Interviewer: How does a nanobody grip a patch of mostly greasy side chains, edged by polar groups and exposed loop backbone? That is the problem at this site on NrdH-redoxin from Bacillaceae.

The target sequence is: MKKEVIIYTTTLCSVCAMVKTFFTNLNIPFQEVNIDFNPLAMVKLVSKTFRLTVPQTNINGEWVFGFNPGLMLEKWNALIK

The starting nanobody is: QVQLVESGGGSVQAGGSLRLSCAASGQTSSIYLMGWFRQAPGKEREGVAALETSDGKPYYADSVKGRFTVSLDNAKNTVYLQMNSLKPEDTALYYCAALDPKRGLGSGDSLSAYWGQGTQVTVSA

Structure prediction before any mutation:
Amino acid sequence: MKKEVIIYTTTLCSVCAMVKTFFTNLNIPFQEVNIDFNPLAMVKLVSKTFRLTVPQTNINGEWVFGFNPGLMLEKWNALIK
Amino acid sequence: QVQLVESGGGSVQAGGSLRLSCAASGQTSSIYLMGWFRQAPGKEREGVAALETSDGKPYYADSVKGRFTVSLDNAKNTVYLQMNSLKPEDTALYYCAALDPKRGLGSGDSLSAYWGQGTQVTVSA
């Protein structure tokens, strides 16, 4: 099964660094989208979630907001059947 | 800087309609997304509707799809929210917001947005 993690970040976001470290320590690959220099990505993110904070993490279509390692792991494991 | 001024709020009975306006002024050329959020008493602020300023492509929260329409008048830098088939649960303070990607470098975990003062919508049963 295809598994995909996309983390939406800003440059000065310390909580975003915590999310990236969480996935790195678990050897889970991810894509980072830094919205400071990508206005289209920022627009698409906010239009989908209506949230004005980062990090926002999409795990195979499911959203996790902020640093929430329990929920992040739950969403990641949900595709292991 | 961008200033946002909302108008058009009021009281209506359930099933009624209202049209909100949000006029933007100032340095608006970098605003990529404009939209509406609302906050009911005792609840967290939630997104309602938004549009991309480039082409007017709209987005809606599930709770308002089919009842609310967001639109843009580029010549006047004004975003409208047409609210039809209003329900008591639509009662809230409605805020206009404008998102500027180039100002999204706020400290920490927040995107910068411009906000209006809010306009009250009250829907009685």
């Amino acid at each position: 099964m295809k598994k995909e993690v996309i983390i939406y970040t800003t440059t000065l976001c310390s909580v975003c660094a915590m999310v990236k470290t969480f996935f790195t320590n678990l050897n889970i690959p991810f894509q980072e989208v830094n919205i400071d220099f990508n206005p289209l990505a920022m627009v698409k993110l906010v239009s989908k979630t209506f949230r004005l904070t980062v990090p926002q993490t999409n795990i195979n279509g499911e959203w996790v907001f902020g640093f929430n390692p329990g929920l992040m792991l739950e969403k990641w494991n949900a595709l292991i059947k | 800087q961008v200033q946002l001024v909302e108008s058009g709020g009021g009281s209506v009975q359930a099933g009624g309609s209202l049209r909100l306006s949000c006029a933007a002024s100032g340095q608006t050329s970098s605003i990529y997304l404009m939209g509406w959020f609302r906050q009911a008493p005792g609840k967290e602020r939630e997104g309602v509707a938004a549009l991309e300023t480039s082409d007017g492509k709209p987005y809606y929260a599930d709770s308002v799809k089919g009842r609310f329409t967001v639109s843009l008048d580029n010549a006047k830098n004004t975003v409208y929210l047409q609210m039809n088939s209003l329900k008591p649960e639509d009662t809230a303070l409605y805020y206009c917001a404008a998102l500027d990607p180039k100002r999204g470098l706020g400290s920490g975990d927040s995107l910068s947005a411009y906000w209006g003062q809010g306009t009250q919508v009250t829907v009685s049963a």

Designer: It must cover the nonpolar surface without stranding polar groups. The target offers helical residues, including I35, M42, V43, V46 and S47, and loop residues, including F50, L52 and V54. Both chains are numbered sequentially, without an antibody scheme. All structures and binding effects here come from a prediction model, not from laboratory measurement. Each candidate is compared with the template, the best design so far.

Interviewer: What do L99E and L105I do in the binder's CDR3?

Designer: L99 rests against target M42 and V46, and L105 against target D36. The candidate ranks lower, and the model cannot place it reliably. Burying a carboxylate between nonpolar groups is a plausible cost, though either mutation could be responsible.

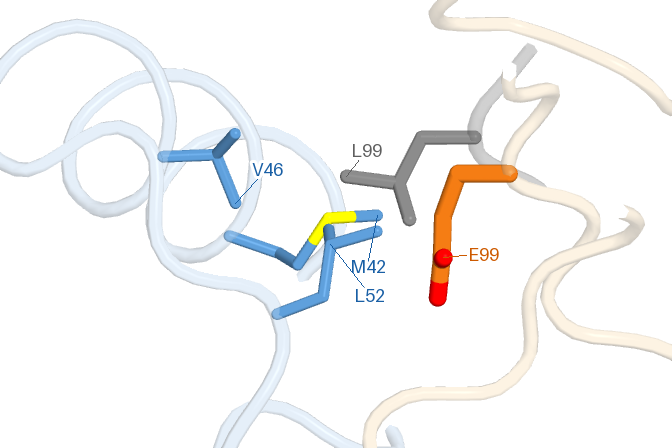
L99E near target M42, V46 and L52, with the old side chain gray, the new one orange and target residues blue. Dashes in these pictures mark polar contacts in a single prediction; a bond that most other predictions lack is treated as absent in the text.

Interviewer: And G108Q with A113Y, also in CDR3?

Designer: G108 grazes target T10, L12 and C13, while A113 brushes L52. The pair is predicted to be harmful. No dependable complex emerges, so crowding by the larger side chains is only a guess.

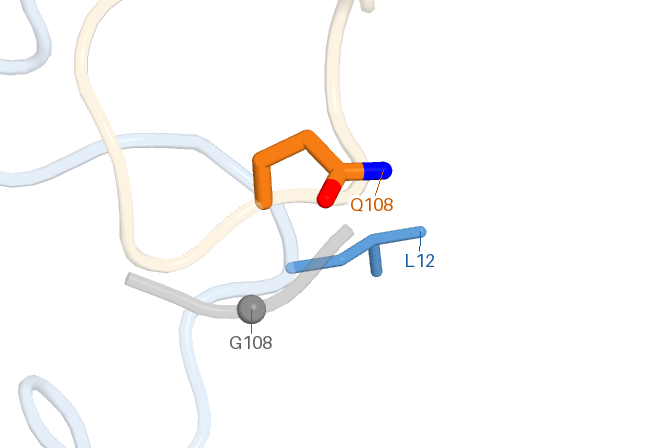
G108Q beside target L12.

Interviewer: What about Y32D and L33I in CDR1?

Designer: Y32 covers target P39 and V43, and L33 meets V43 and V46. Predicted affinity decreases, and the pose becomes uncertain. Aspartate probably makes a poor cover for that nonpolar helix face.

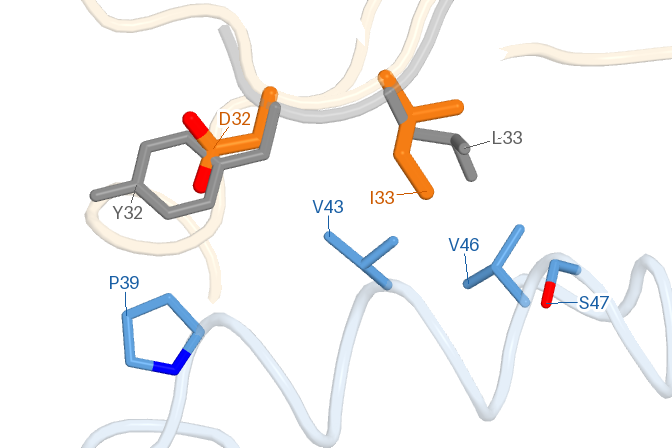
L33I and Y32D with target P39, V43, V46 and S47.

Interviewer: Suppose Y32D comes with E52R and T53V in CDR2?

Designer: Binder E52 shares target V43 with Y32, while binder T53 has no lasting contact. This ranks lower, with no trustworthy placement. Y32D appears in both setbacks, but never alone, so it remains just a suspect.

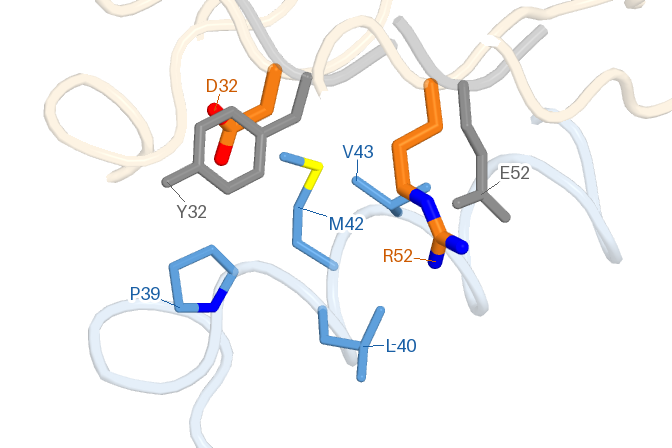
Y32D and E52R with target P39, L40, M42 and V43.

Interviewer: How about Y32K, E52V and G108F?

Designer: The first two replace residues touching target V43, and the third replaces the glycine near L12. Predicted affinity falls, and the binding geometry is unresolved. Position 32 may dislike either charge, but the other mutations confound that reading.

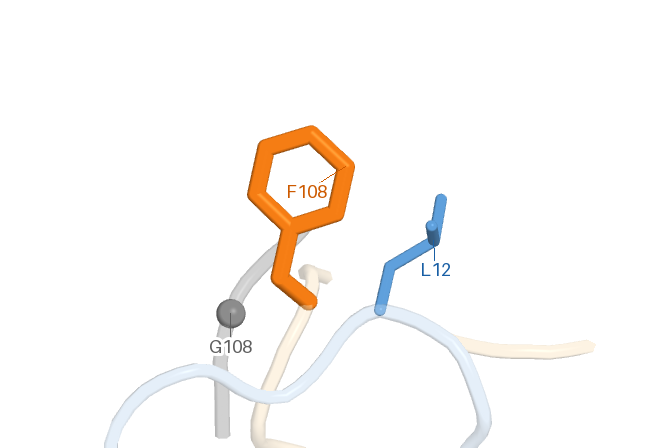
G108F beside target L12.

Interviewer: What happens with L33A, L105Y and L111P?

Designer: L33 contacts target V43 and V46, and L105 contacts D36. In CDR3, L111 nestles against I35 and L52 and forms a backbone hydrogen bond with L52. The set is predicted to be harmful, leaving no credible pose. Proline lacks an amide hydrogen and restricts the backbone, which could disrupt that pairing, while alanine offers less surface.

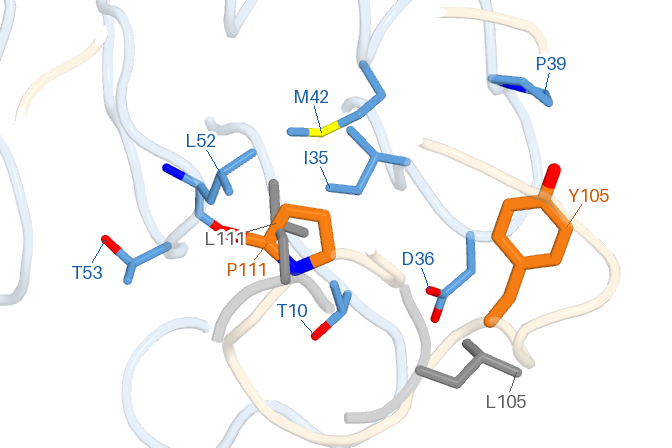
L111P and L105Y with target T10, I35, D36, P39, M42, L52 and T53.

Interviewer: And L33Y with L111W?

Designer: These leucines face target V43 and V46, and I35 and L52, respectively. The ranking is about unchanged, so the template stays. Y33 adds target S47. W111 keeps the backbone bond and adds M42, V46, T53 and V54. Binder Y59 gains target K48, but binder W115 loses L52. Wider contact apparently need not mean a better fit.

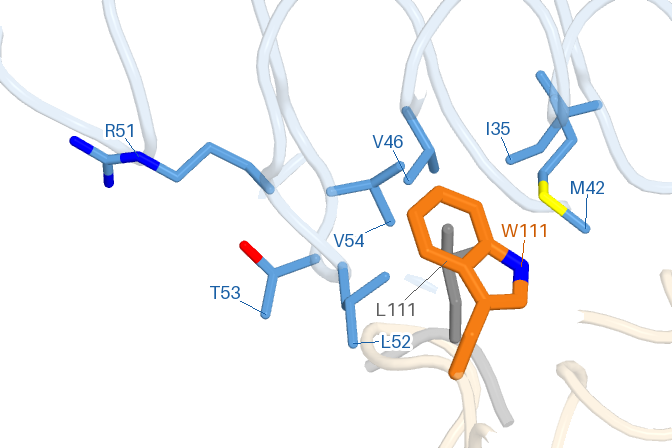
L111W among target I35, M42, V46, R51, L52, T53 and V54.

Interviewer: What of G108L and D109M in CDR3?

Designer: G108 skims the target loop around L12, and D109 bonds backbone to backbone with target V54. The pair is predicted to be harmless, but is not adopted. L108 lies against L12 and makes a backbone hydrogen bond to T10, so some bulk fits here. M109 reaches V15 and keeps the V54 bond, which evidently does not need aspartate.

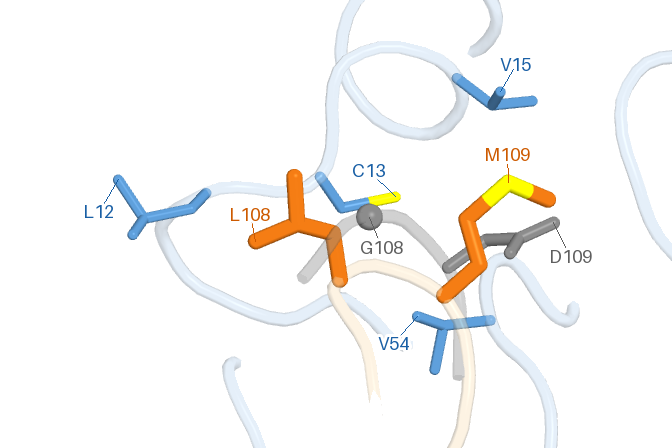
D109M and G108L with target L12, C13, V15 and V54.

Interviewer: How do Y59R and L99V fare?

Designer: Y59 in CDR2 leans on target S47, and L99 on M42 and V46. The candidate ranks lower and has no settled pose. Valine may fit less well than leucine, or the arginine may be unwelcome.

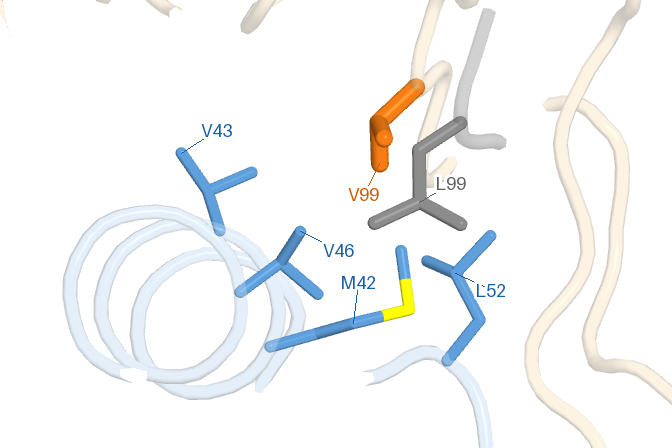
L99V with target M42, V43, V46 and L52.

Interviewer: Take Y32V, D100N and D109S.

Designer: Y32 touches target P39 and V43, D100 in CDR3 only brushes M42, and D109 pairs with V54. Predicted affinity holds steady, and the template stands. V32 retains V43 but not P39, N100 remains marginal, and S109 keeps the backbone bond. The aromatic ring at 32 seems dispensable.

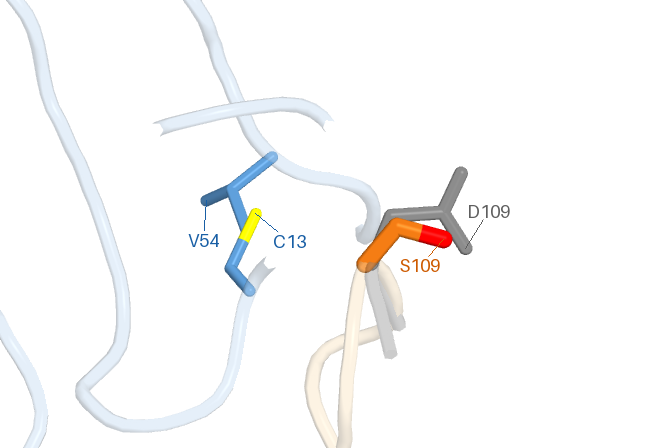
D109S near target C13 and V54.

Interviewer: What about Y59N with G106L?

Designer: Y59 meets target S47, while G106 in CDR3 makes no persistent contact. This ranks higher and becomes the template. N59 still meets S47, L106 has no regular partner, and binder L33 and L99 gain S47 and V43, respectively. A small polar residue may suit the serine, or replacing glycine may stiffen CDR3. The two effects cannot be separated.

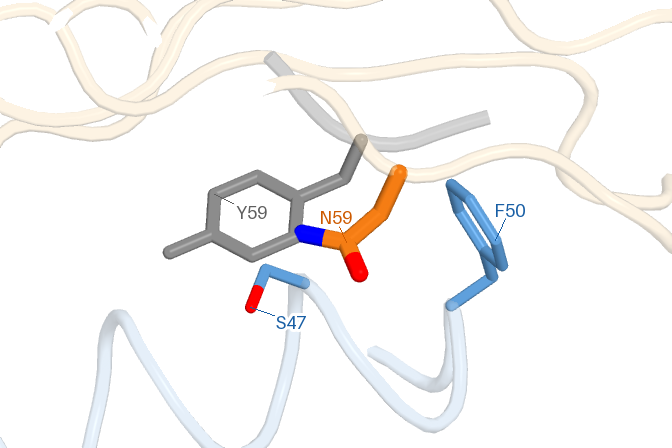
Y59N near target S47 and F50.

Interviewer: On that template, what do L33W and L111I do?

Designer: L33 now touches target V43, V46 and S47. L111 touches I35, M42 and L52, with its backbone bond to L52. Predicted affinity increases, and both are carried forward. W33 retains the two valines, reaches F50 and hydrogen-bonds to S47. I111 preserves leucine's contacts, while binder Y32 and L99 loosen from V43. Tryptophan's broad ring and NH group plausibly suit this greasy patch with a polar edge, though isoleucine may contribute too.

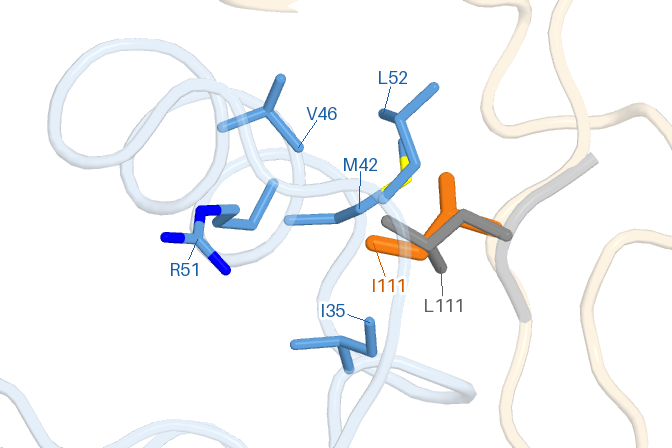
L111I among target I35, M42, V46, R51 and L52.

Interviewer: And L99R with S107M in CDR3?

Designer: L99 sits against target V46, and S107 lightly touches L12 and D36. The candidate ranks far lower, and the model finds no convincing arrangement. As with glutamate, a charge at 99 probably sits badly against nonpolar surface, although methionine is not cleared.

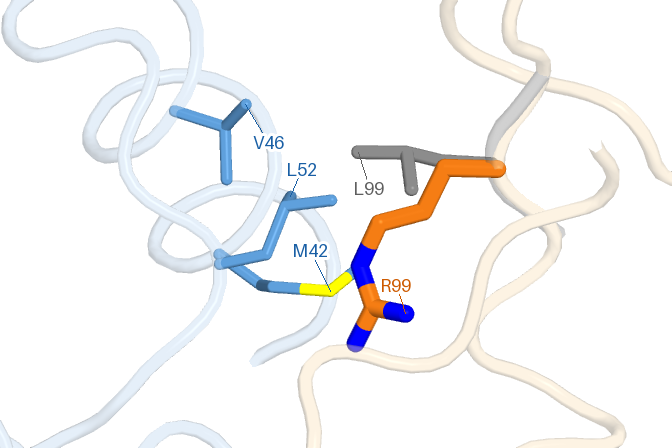
L99R with target M42, V46 and L52, the variant laid onto the earlier design's pose.

Interviewer: What follows from D109E and I111S?

Designer: D109 and I111 make the backbone bonds to target V54 and L52, and I111 also contacts I35 and M42. The mutations are predicted to be harmful. The pose shifts, both bonds vanish, and the new residues only skim T53 or L52. Binder G108 also loses a bond to T10, while W33 and L105 move against L52. Serine likely offers too little nonpolar bulk to seat the loop.

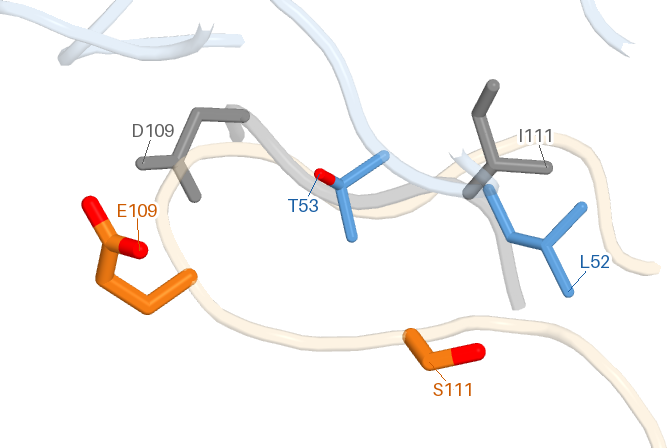
I111S and D109E near target L52 and T53, with the old binder laid onto the new pose.

Interviewer: How about N59L and D109I?

Designer: N59 adjoins target S47, and D109 pairs with V54. Predicted affinity decreases sharply. Yet L59 keeps S47 and adds F50, while I109 keeps the backbone bond and adds V15. The contacts do not explain this drop.

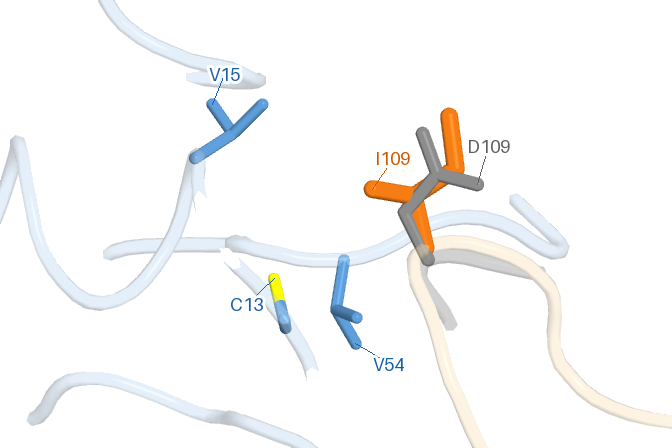
D109I with target C13, V15 and V54.

Interviewer: What about L99I, S107V and I111W?

Designer: L99 contacts target V46, S107 grazes L12 and D36, and I111 meets I35, M42 and L52. This ranks lower. I99 adds M42, V107 loses its faint contacts, and W111 keeps the same partners and backbone bond. Tryptophan was tolerated in another background, so shape at 99 may matter, but no cause is isolated.

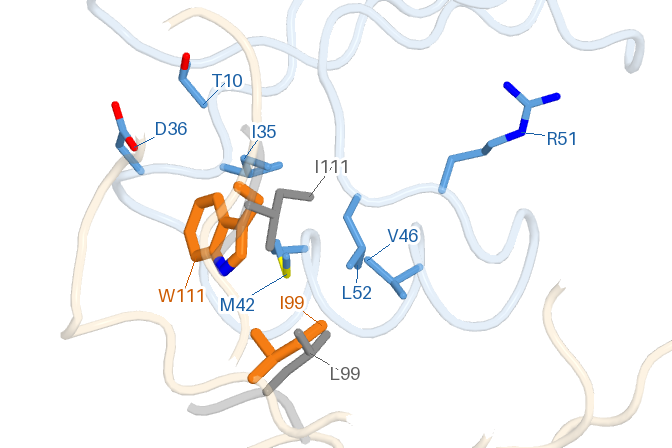
I111W and L99I with target T10, I35, D36, M42, V46, R51 and L52.

Interviewer: And L106R with D109F?

Designer: L106 makes glancing contact with target D36, and D109 has its V54 bond. Predicted affinity is essentially unchanged, so neither is kept. R106 finds no stable partner, even in D36. F109 retains the bond and also lies against V54, suggesting that this position has room for a ring.

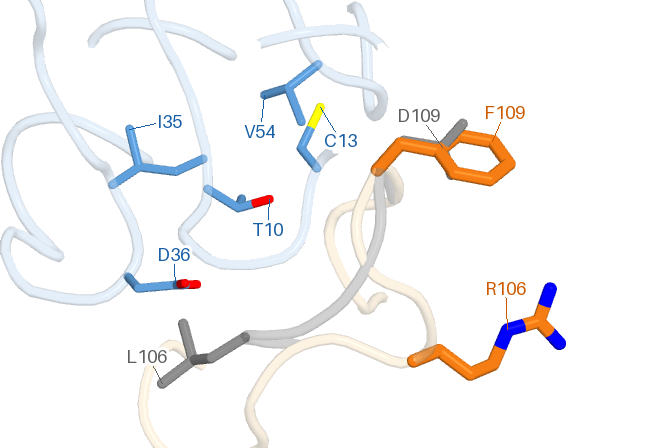
D109F and L106R with target T10, C13, I35, D36 and V54.

Interviewer: What do I111M and A113M bring?

Designer: I111 sits among target I35, M42 and L52, and A113 is just within reach of L52. The pair is predicted to be harmless, and the template remains. M111 keeps its backbone bond and extends to L45 and V46, while M113 settles against L52. Flexible methionines may spend in lost freedom what they gain in contact.

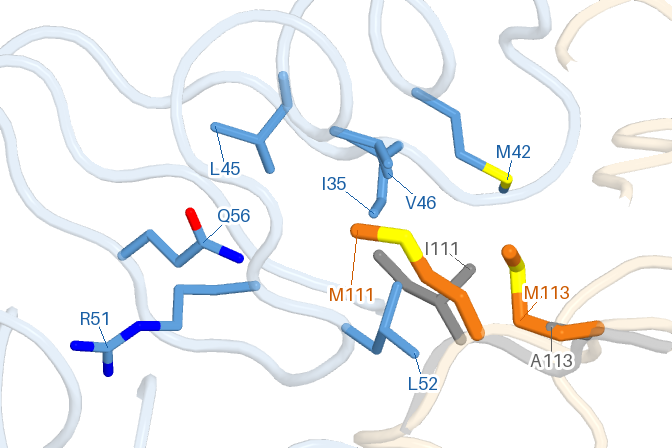
I111M and A113M with target I35, M42, L45, V46, R51, L52 and Q56.

Interviewer: How about Y32V, G104K and D109G?

Designer: Y32 now only brushes target V43, G104 in CDR3 has no consistent contact, and D109 bonds to V54. The candidate ranks higher and becomes the template. V32 rests against V43, K104 lightly touches D36, and G109 keeps the backbone bond. Binder P101 loses M42, and G108 loses its T10 bond. Valine may fit better beside W33, and the more positive CDR3 may suit D36, but no salt bridge is evident and the credit cannot be divided.

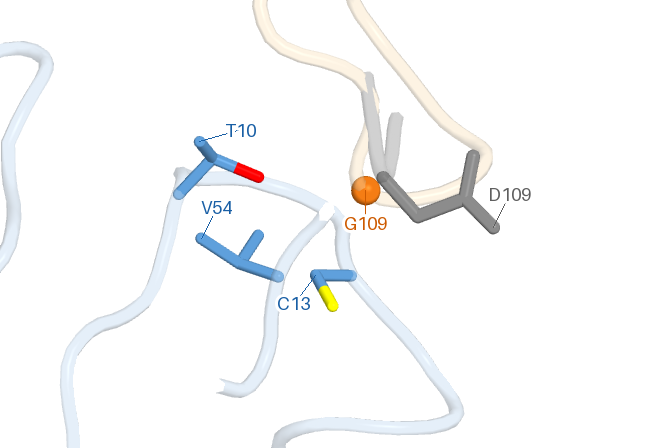
D109G near target T10, C13 and V54.

Interviewer: Which design comes out best overall?

Designer: That one, carrying Y32V, L33W, Y59N, G104K, G106L, D109G and L111I. It ranks far higher than the start, with moderate confidence in its predicted interface.

Its sequence is: QVQLVESGGGSVQAGGSLRLSCAASGQTSSIVWMGWFRQAPGKEREGVAALETSDGKPNYADSVKGRFTVSLDNAKNTVYLQMNSLKPEDTALYYCAALDPKRKLLSGGSISAYWGQGTQVTVSA

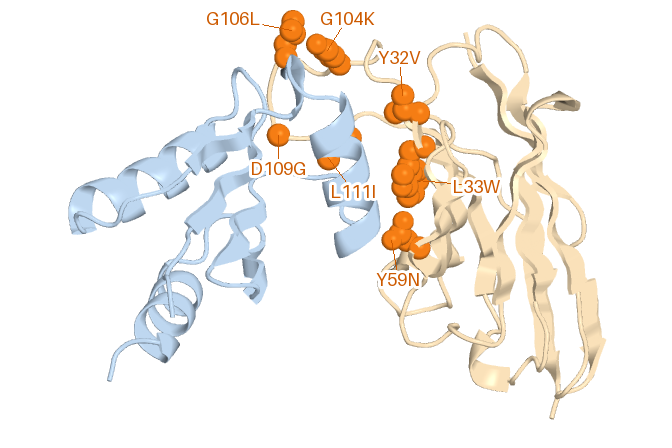
The final complex, with the target pale blue, the binder pale orange and side chains that differ from the start as orange spheres.

Interviewer: So what does this target want from a binder?

Designer: The predictions favor nonpolar cover for its helix and loop, with hydrogen bonds at the edges. On the binder, that means tryptophan at 33 for target V43, V46, F50 and S47, valine at 32 for V43, and small, polar asparagine at 59 for S47. Leucine is favored at 99 against M42 and V46, since every candidate replacing it ranks lower. Position 111 needs a hydrophobe such as isoleucine for I35, M42 and L52. Framework F37 and W115 help cover target L52.

The predictions also favor keeping the backbone bonds from binder 109 and 111 to target V54 and L52, with glycine sufficient at 109. They argue against charge at 32 or 99, proline or serine at 111, the N59L and D109I combination, and bulk added merely for more contact. Because the mutations come in groups, each single-position preference remains an inference.